A binder for this site on the ribonuclease VapC, from Pseudomonadota, faces a problem of mixed chemistry. The surface is largely helical, with nonpolar side chains lying among arginines and glutamates. Covering nonpolar surface is generally favorable, but a charged group that loses its surrounding water needs a polar partner in return.

The target sequence: MSLFMLDTNMASYVIKGNPPEVRARLAALPMDNIVVSVVTQAELLYGLARKGHPAAFARLIREFLLRVQVLPWDSDTATAYGDLRATCAASGITLGALDMMIAAHALAAKATLVTHDKAFSLIPNDALAIEDWIEQRT

The starting design, a minibinder of 91 residues: MRSPKELFELVWADPKARELLEEKGITREMLEFIAEHGHELKMNFAFLDIEVKNFEEGEGEPKDMVNSIKSMVIYMASQDTPEGKEFRKLQ

A model of the two together, with the target as the first chain:
């Protein structure tokens, strides 16, 4: 069973339905295989609150989160984070703090990180598998 | 959840949504095909149902329903199956 962890922006694309290629790619996978970090859940909820909880967006977020697995950021993830952050620091690679937490989460969960942000590709870690669902054109 | 046929009929009944579908080259025949074969390919209609509900409640726009349908067209056209091959003939 292959797990796909969506980063925050990719999860937002799924939830908004634009670009449509992202939802199309999700339809090819069992929803049990889709995960998000609790960090992504927090960022989505912040985005909702910042906009004043518009009802249509709130419904989409709620329905999405009910259908995927939201993974806790636990102590195993913290171990992966420490190692990852040290490796990035030694290589001069800088990520935002929350992005670093999400990348570590994908490693700990043995999930493929799904992102459109090329910064994640700079991470010097062969174990982190990355896909970009926006670049799938039909 | 409403059936795919019911959802597509609701979308097609809206003149603005129909106009957007036609601009994207999405025909009624394509939607009928998806309604007939989509469940055999385990296609998820949940997002379309949600967008139709939002539109019906005044919280959504025709483009939201149309974008959800565009995702279904992309999915169906990408299937390496007899159904996908038949669908691509409709495009």
């Amino acid at each position: 069973m292959s797990l796909f962890m969506l980063d925050t922006n990719m999860a937002s694309y799924v939830i908004k339905g634009n670009p449509p290629e992202v939802r199309a790619r999700l339809a090819a996978l069992p929803m049990d295989n889709i995960v998000v970090s609790v960090v992504t859940q927090a960022e989505l909820l912040y985005g909702l609150a910042r906009k004043g909880h518009p009802a249509a967006f709130a419904r989409l977020i709620r329905e999405f989160l009910l259908r995927v697995q939201v993974l806790p950021w636990d102590s195993d993830t913290a171990t992966a984070y420490g190692d990852l952050r040290a490796t990035c620091a030694a290589s001069g690679i800088t990520l935002g703090a929350l992005d670093m937490m999400i990348a570590a989460h994908a490693l700990a969960a043995k999930a493929t990180l799904v992102t459109h942000d090329k910064a994640f590709s700079l991470i010097p870690n062969d174990a982190l598998a990355i896909e970009d669902w926006i670049e799938q054109r039909t | 959840m409403r059936s795919p046929k019911e959802l597509f009929e609701l979308v097609w009944a809206d003149p603005k949504a129909r106009e957007l579908l036609e601009e994207k080259g999405i025909t009624r025949e394509m939607l009928e095909f998806i309604a007939e074969h989509g469940h055999e390919l385990k296609m998820n209609f949940a997002f379309l149902d949600i967008e139709v509900k939002n539109f019906e409640e005044g919280e959504g726009e025709p483009k939201d329903m149309v974008n959800s349908i565009k995702s279904m067209v992309i999915y169906m056209a990408s299937q390496d199956t007899p159904e996908g091959k038949e669908f691509r003939k409709l495009q």

The binder meets the target mainly through its fourth and fifth helices. Each trial applies one or two swaps to the template, meaning the best design so far, and is judged against it. All structures and effects on binding described here are inferred by computation, and none has been observed in an experiment.

## Trial 1: A46G + E51D

Both swaps lie in binder helix 4. A46 grazes target R67, while E51 forms a salt bridge with target R23 and rests against L60. The modelled interface improves greatly, and the variant becomes the template.

D51 keeps the bridge but leaves L60, and G46 lightly brushes target E63 and R67. Nearby, binder M43 gains contact with target R67, N44 with the backbone of R23, and F47 with E63, while binder E59 and S71 lose target A55 and A24, respectively. Helix 4 may be settling differently, but neither swap can be credited alone.

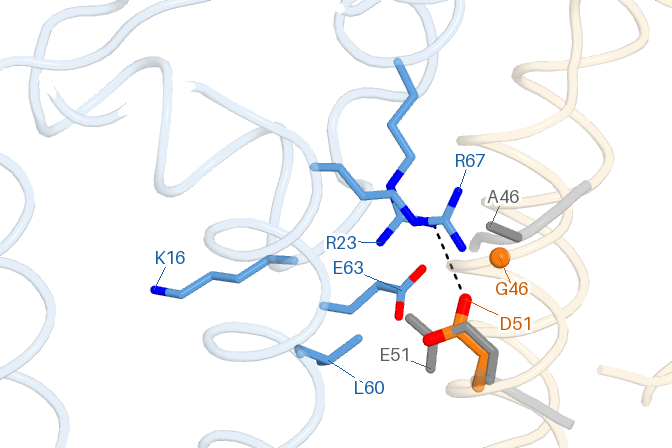
A46G + E51D near target R23, L60, E63 and R67, with old side chains in gray, new ones in orange and target residues in blue. The close-ups each come from a single predicted structure, whose polar contacts are dashed; the text goes by what most predictions agree on, which may be fewer bonds.

## Trial 2: F47V

The ring of F47, on helix 4, lies among target V14, R23, L60, E63 and F64. With valine there, the design is far less likely to bind, by the model. No reliable bound arrangement emerges, so the new contacts are unknown. A short, branched side chain probably cannot fill the space that the ring occupies.

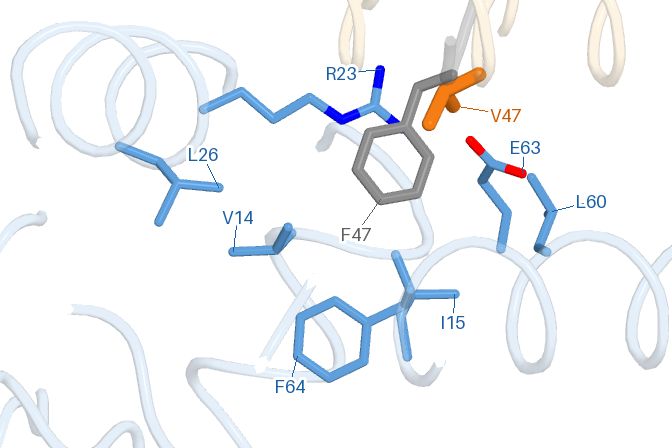
F47V among target V14, R23, L60, E63 and F64.

## Trial 3: N44L

Binder N44, also on helix 4, makes a hydrogen bond to the backbone of target R23. The modelled interface improves with leucine, and N44L is carried forward.

L44 lies against target R23 and A27. Binder M43 also reaches A27, while S71 loses its contact with R23. Arginine has a hydrocarbon stem beneath its charged tip, and covering such nonpolar surface may be worth more than a hydrogen bond that competes with water.

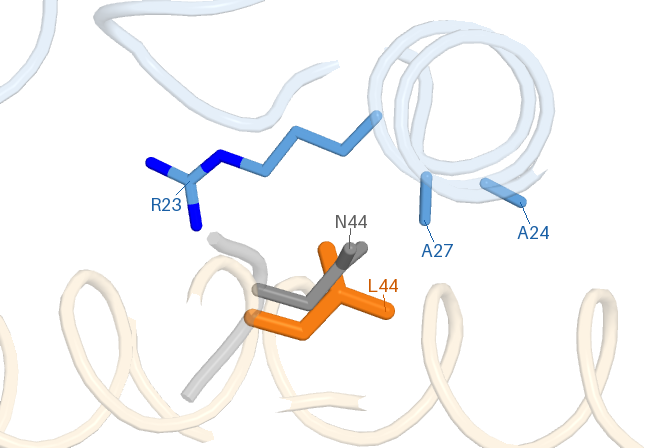
N44L beside target R23, A24 and A27.

## Trial 4: K53W + I74G

K53 on helix 4 leans against target R59, although both are positive. I74 on helix 5 covers target P20, E21 and A24. By the model, this pair is less likely to bind, and it is set aside.

W53 still touches R59, without the like charge, but G74 keeps only a faint contact with A24. Lost packing and glycine's low helix propensity are plausible causes, though the tryptophan may contribute.

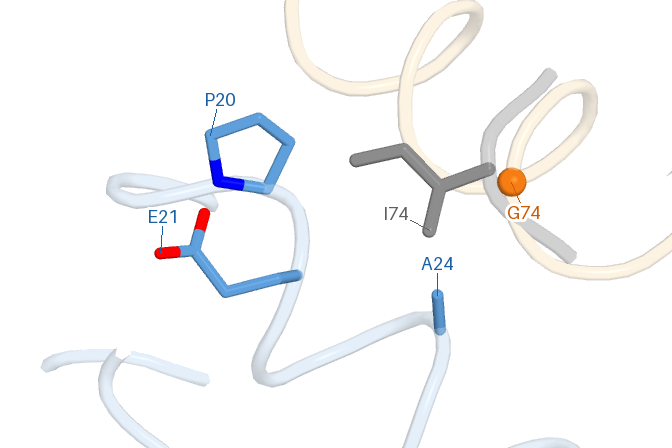
I74G opposite target P20, E21 and A24.

## Trial 5: M43F

On helix 4, M43 contacts target L26, A27, M31 and R67. Phenylalanine leaves the design about as likely to bind, by the model, so the template stands. The ring keeps all these partners except M31, suggesting that this spot accepts more than one nonpolar shape.

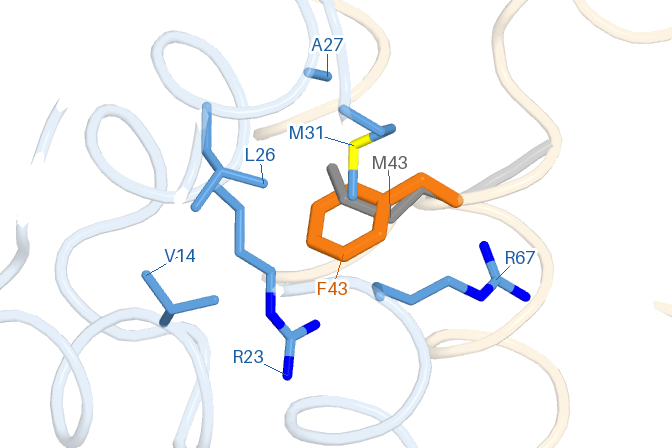
M43F with target L26, A27, M31 and R67.

## Trial 6: I74E

This swap puts an acid in place of the binder isoleucine that spans target P20, E21 and A24. The modelled interface deteriorates. E74 touches only E21, bringing two negative charges together. Repulsion and the uncovering of the proline and alanine probably both count against it.

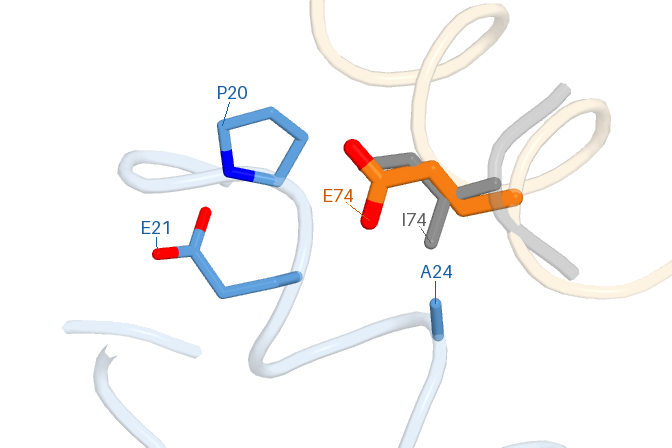
I74E facing target P20, E21 and A24.

## Trial 7: S68V

The hydroxyl of S68, on helix 5, forms a hydrogen bond with target R23. Valine makes the design much less likely to bind, by the model.

V68 hardly reaches the arginine. Binder S71 picks up target R23 and A24, and binder M43 loses A27. Valine's side chain cannot form hydrogen bonds, so the likely cost is that R23 loses a polar partner.

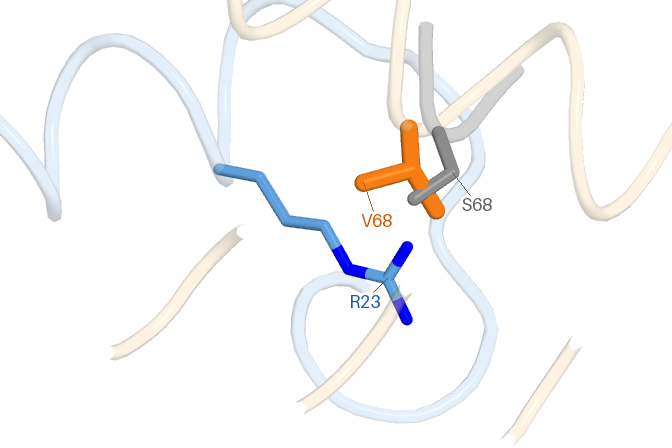
S68V next to target R23.

## Trial 8: K42D + N54E

In helix 4, K42 only skims target R67. N54 rests on target A56 and makes hydrogen bonds to its backbone and to R59. The modelled interface deteriorates sharply.

E54 stays against A56 and forms a salt bridge with R59, but the backbone bond disappears. So do the bridge from binder D51 to target R23 and the contacts of binder M43 with A27 and K53 with R59. The new ion pair apparently cannot repay these losses, although the two swaps are not separated here.

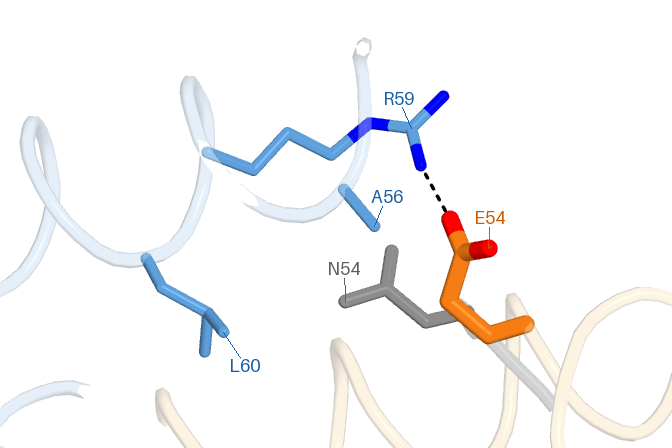
N54E near target A56, R59 and L60.

## Trial 9: D51Y

Binder D51 pairs its negative charge with target R23. By the model, the tyrosine variant is far less likely to bind.

Y51 nevertheless makes hydrogen bonds to target R23 and to the backbones of I15 and K16, and it lies against R23 and L60. What it lacks is the salt bridge. Balancing the arginine's charge seems to matter more than adding contacts.

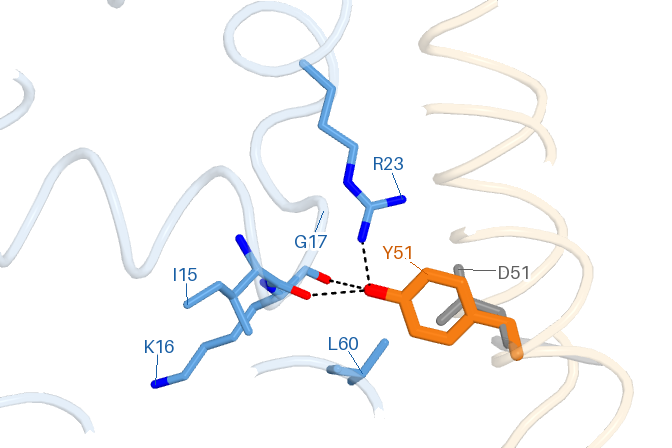
D51Y among target I15, K16, R23 and L60.

## Trial 10: S71L

S71, on helix 5, sits against target P20 and makes a hydrogen bond to its backbone. With leucine, the modelled interface deteriorates severely, and the binder can no longer be placed with confidence. The swap removes the hydroxyl and adds bulk where the proteins approach closely, and either change could be responsible.

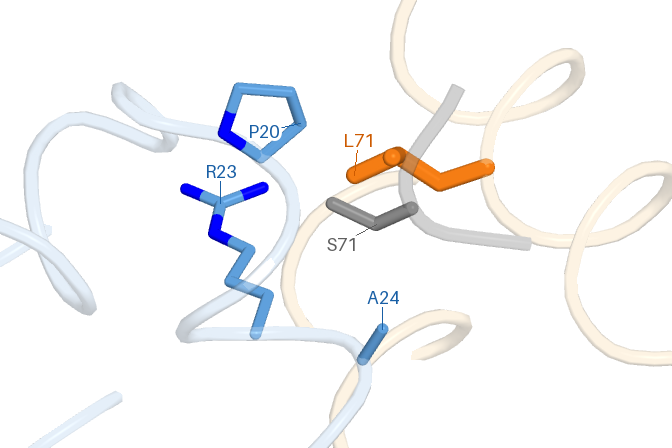
S71L beside target P20, R23 and A24.

## Trial 11: D51E

Binder D51, bridged to target R23, returns to the glutamate of the starting design. The result is more likely to bind, by the model, and becomes the template.

E51 keeps the salt bridge, while binder M43 loses target A27 and F47 loses L60. These contacts do not explain the gain, though the longer side chain may meet the arginine at a better angle. The result also cautions against crediting aspartate for trial 1.

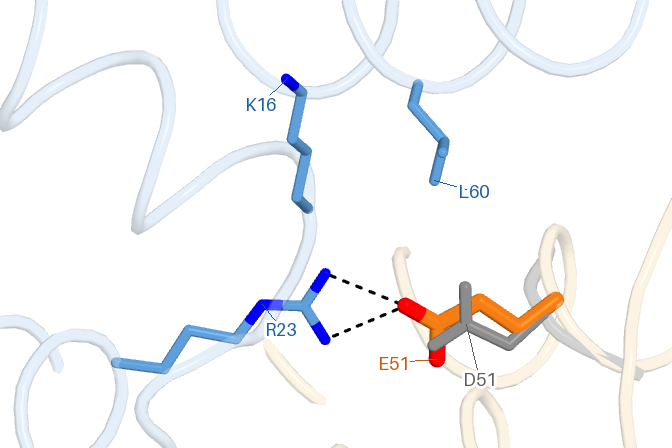
D51E with target K16, R23 and L60.

## Trial 12: M43V

In the current template, binder M43 touches target L26 and R67. The modelled interface is about as good with valine, and methionine stays. V43 keeps R67 and trades L26 for M31, while binder Y75 loses target A24. Again, the exact nonpolar shape seems unimportant here.

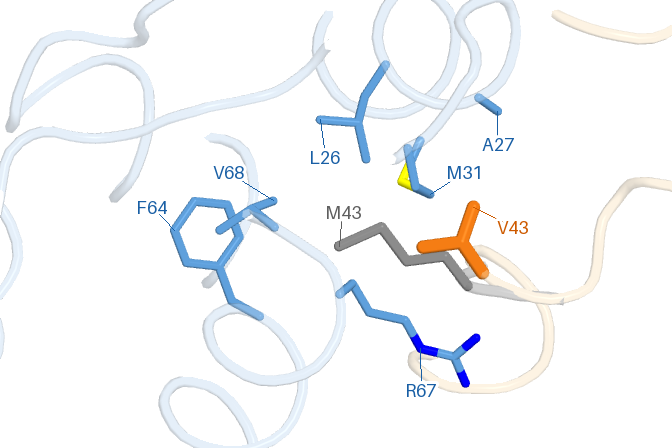
M43V near target L26, M31 and R67.

## Trial 13: K53Q

Binder K53 lies against the similarly charged target R59. Glutamine makes no appreciable difference to predicted binding and is not adopted. Q53 preserves the contact without the charge. Any repulsion is probably mild, perhaps because binder E57 already offsets the arginine.

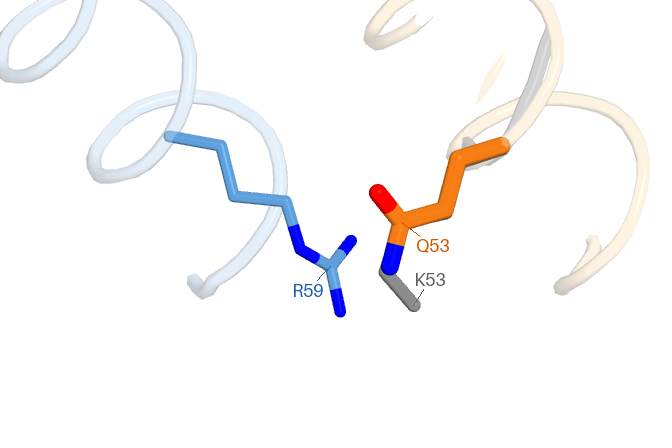
K53Q alongside target R59.

## Trial 14: G46A + K85E

Binder G46 just brushes target E63, and K85, on helix 6, has no lasting contact with the target. The modelled interface neither improves nor deteriorates noticeably, so the template is retained.

A46 now rests on E63, binder F47 regains target L60, and E85 remains without a partner. Unless the swaps cancel each other, either small residue serves at position 46, which leaves the large gain of trial 1 without a simple explanation.

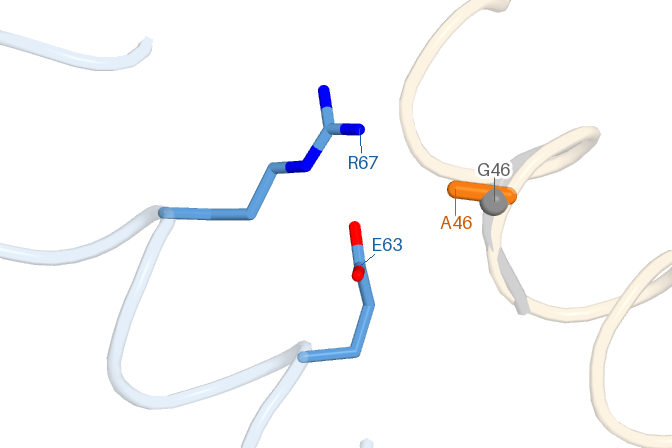
G46A close to target E63 and R67.

## Trial 15: K42E + I74L

Binder K42 makes glancing contact with target R67, and I74 covers target P20, E21 and A24. By the model, the variant is about as likely to bind as the template, which stays in place.

E42 remains at the fringe of R67, and L74 keeps the partners of isoleucine. Set beside the glycine and glutamate variants, this suggests that position 74 needs nonpolar bulk, with some freedom in its branching.

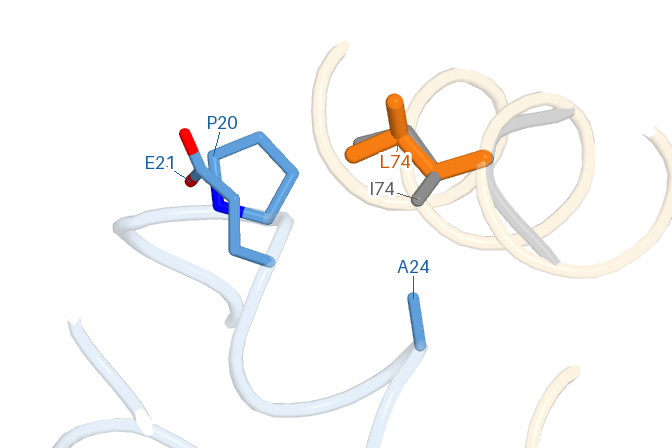
I74L against target P20, E21 and A24.

## Trial 16: N54Y

The amide of binder N54 links to target R59 and the backbone of A56 through hydrogen bonds. Tyrosine leaves the design far less likely to bind, by the model, with no dependable placement on the target. The large ring probably cannot reproduce the amide's compact bonding, a reading that also fits the glutamate of trial 8.

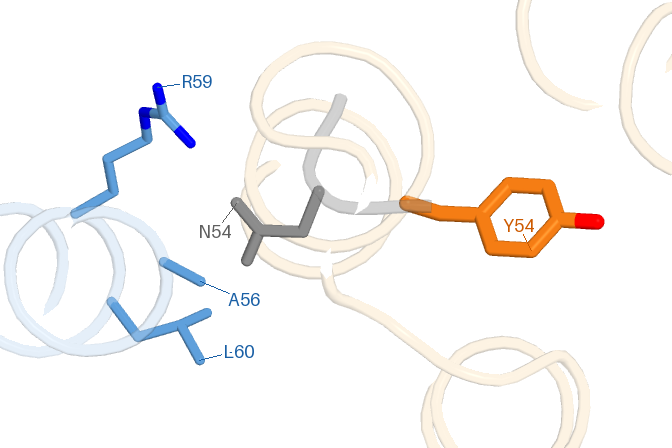
N54Y, with the variant laid onto the template's pose, near target A56, R59 and L60.

## Trial 17: K42E + E57V

K42 lies at the edge of target R67, while E57, further along helix 4, forms a salt bridge with target R59. The modelled interface holds roughly level, and neither swap is kept.

E42 and V57 scarcely touch their respective arginines, but E59, in a binder loop, takes over the bridge to target R59. This replacement may explain why the loss of E57 is tolerated.

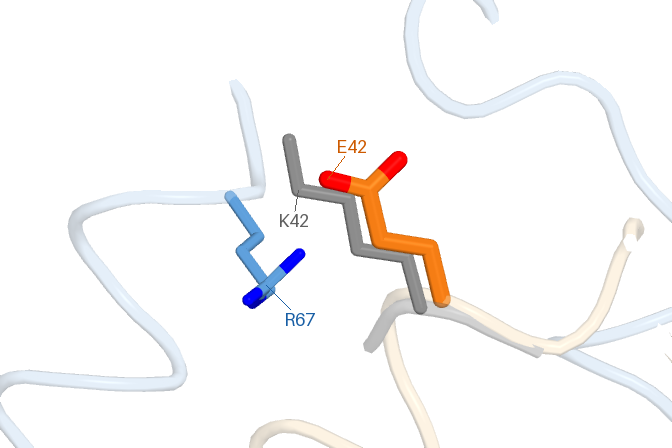
K42E beside target R67.

## Trial 18: V52I

Although it belongs to helix 4, V52 makes no consistent contact with the target. Predicted binding is essentially unchanged by isoleucine, and valine stays. I52 finds no partner either, so the extra carbon presumably adds nothing to the interface.

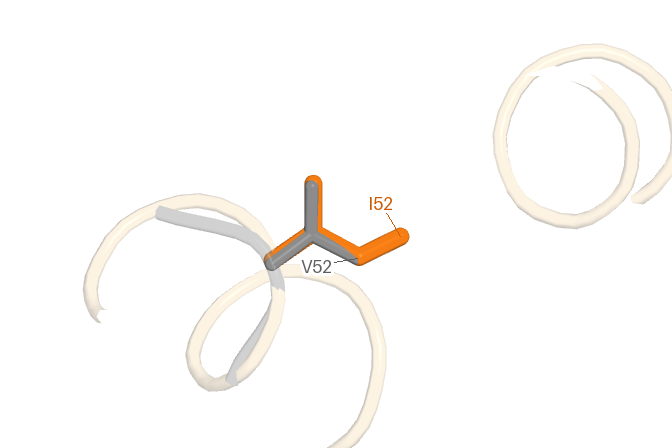
V52I, with no target residue near enough to be drawn.

## What the target wants

The best design is the template from trial 11, which is far more likely to bind than the starting design, by the model. Because position 51 has returned to glutamate, it differs from the start only by N44L + A46G.

The final sequence: MRSPKELFELVWADPKARELLEEKGITREMLEFIAEHGHELKMLFGFLDIEVKNFEEGEGEPKDMVNSIKSMVIYMASQDTPEGKEFRKLQ

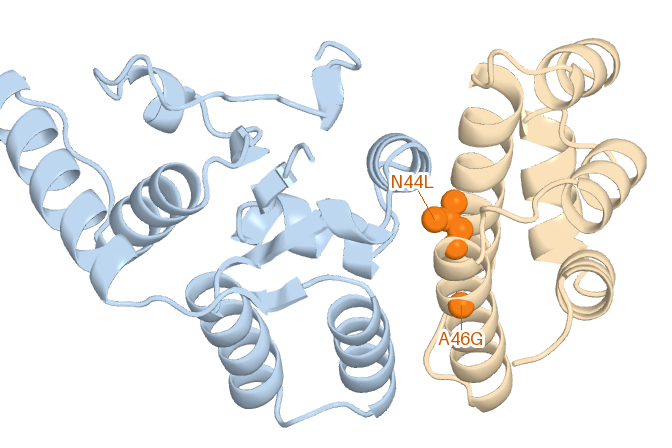
The whole final complex, with the target in pale blue, the binder in pale orange and the changes N44L + A46G as orange spheres.

The predictions favor a binder that meets both the nonpolar and the charged parts of target R23. Binder F47 supplies a large ring against that arginine and target V14, E63 and F64, and L44 extends the nonpolar cover to A27. An acid at binder position 51, preferably glutamate in the final setting, and the hydroxyl of S68 provide the arginine's polar partners.

On either side, the predictions favor compact polar residues that bond to the target's backbone: binder N54 at target A56, and binder S71 at target P20. Binder position 74 suits isoleucine or leucine over target P20, E21 and A24. Binder I50 and Y75 also lie in the interface, though no trial tests them. Binder positions 42, 43, 46, 52, 53 and 57 appear more tolerant, the last perhaps only while another acid can reach target R59.

The changes to avoid, by the model, are shrinking binder F47, putting glycine or an acid at 74, giving up the charge at 51, and replacing N54, S68 or S71 with larger side chains that cannot make the same hydrogen bonds.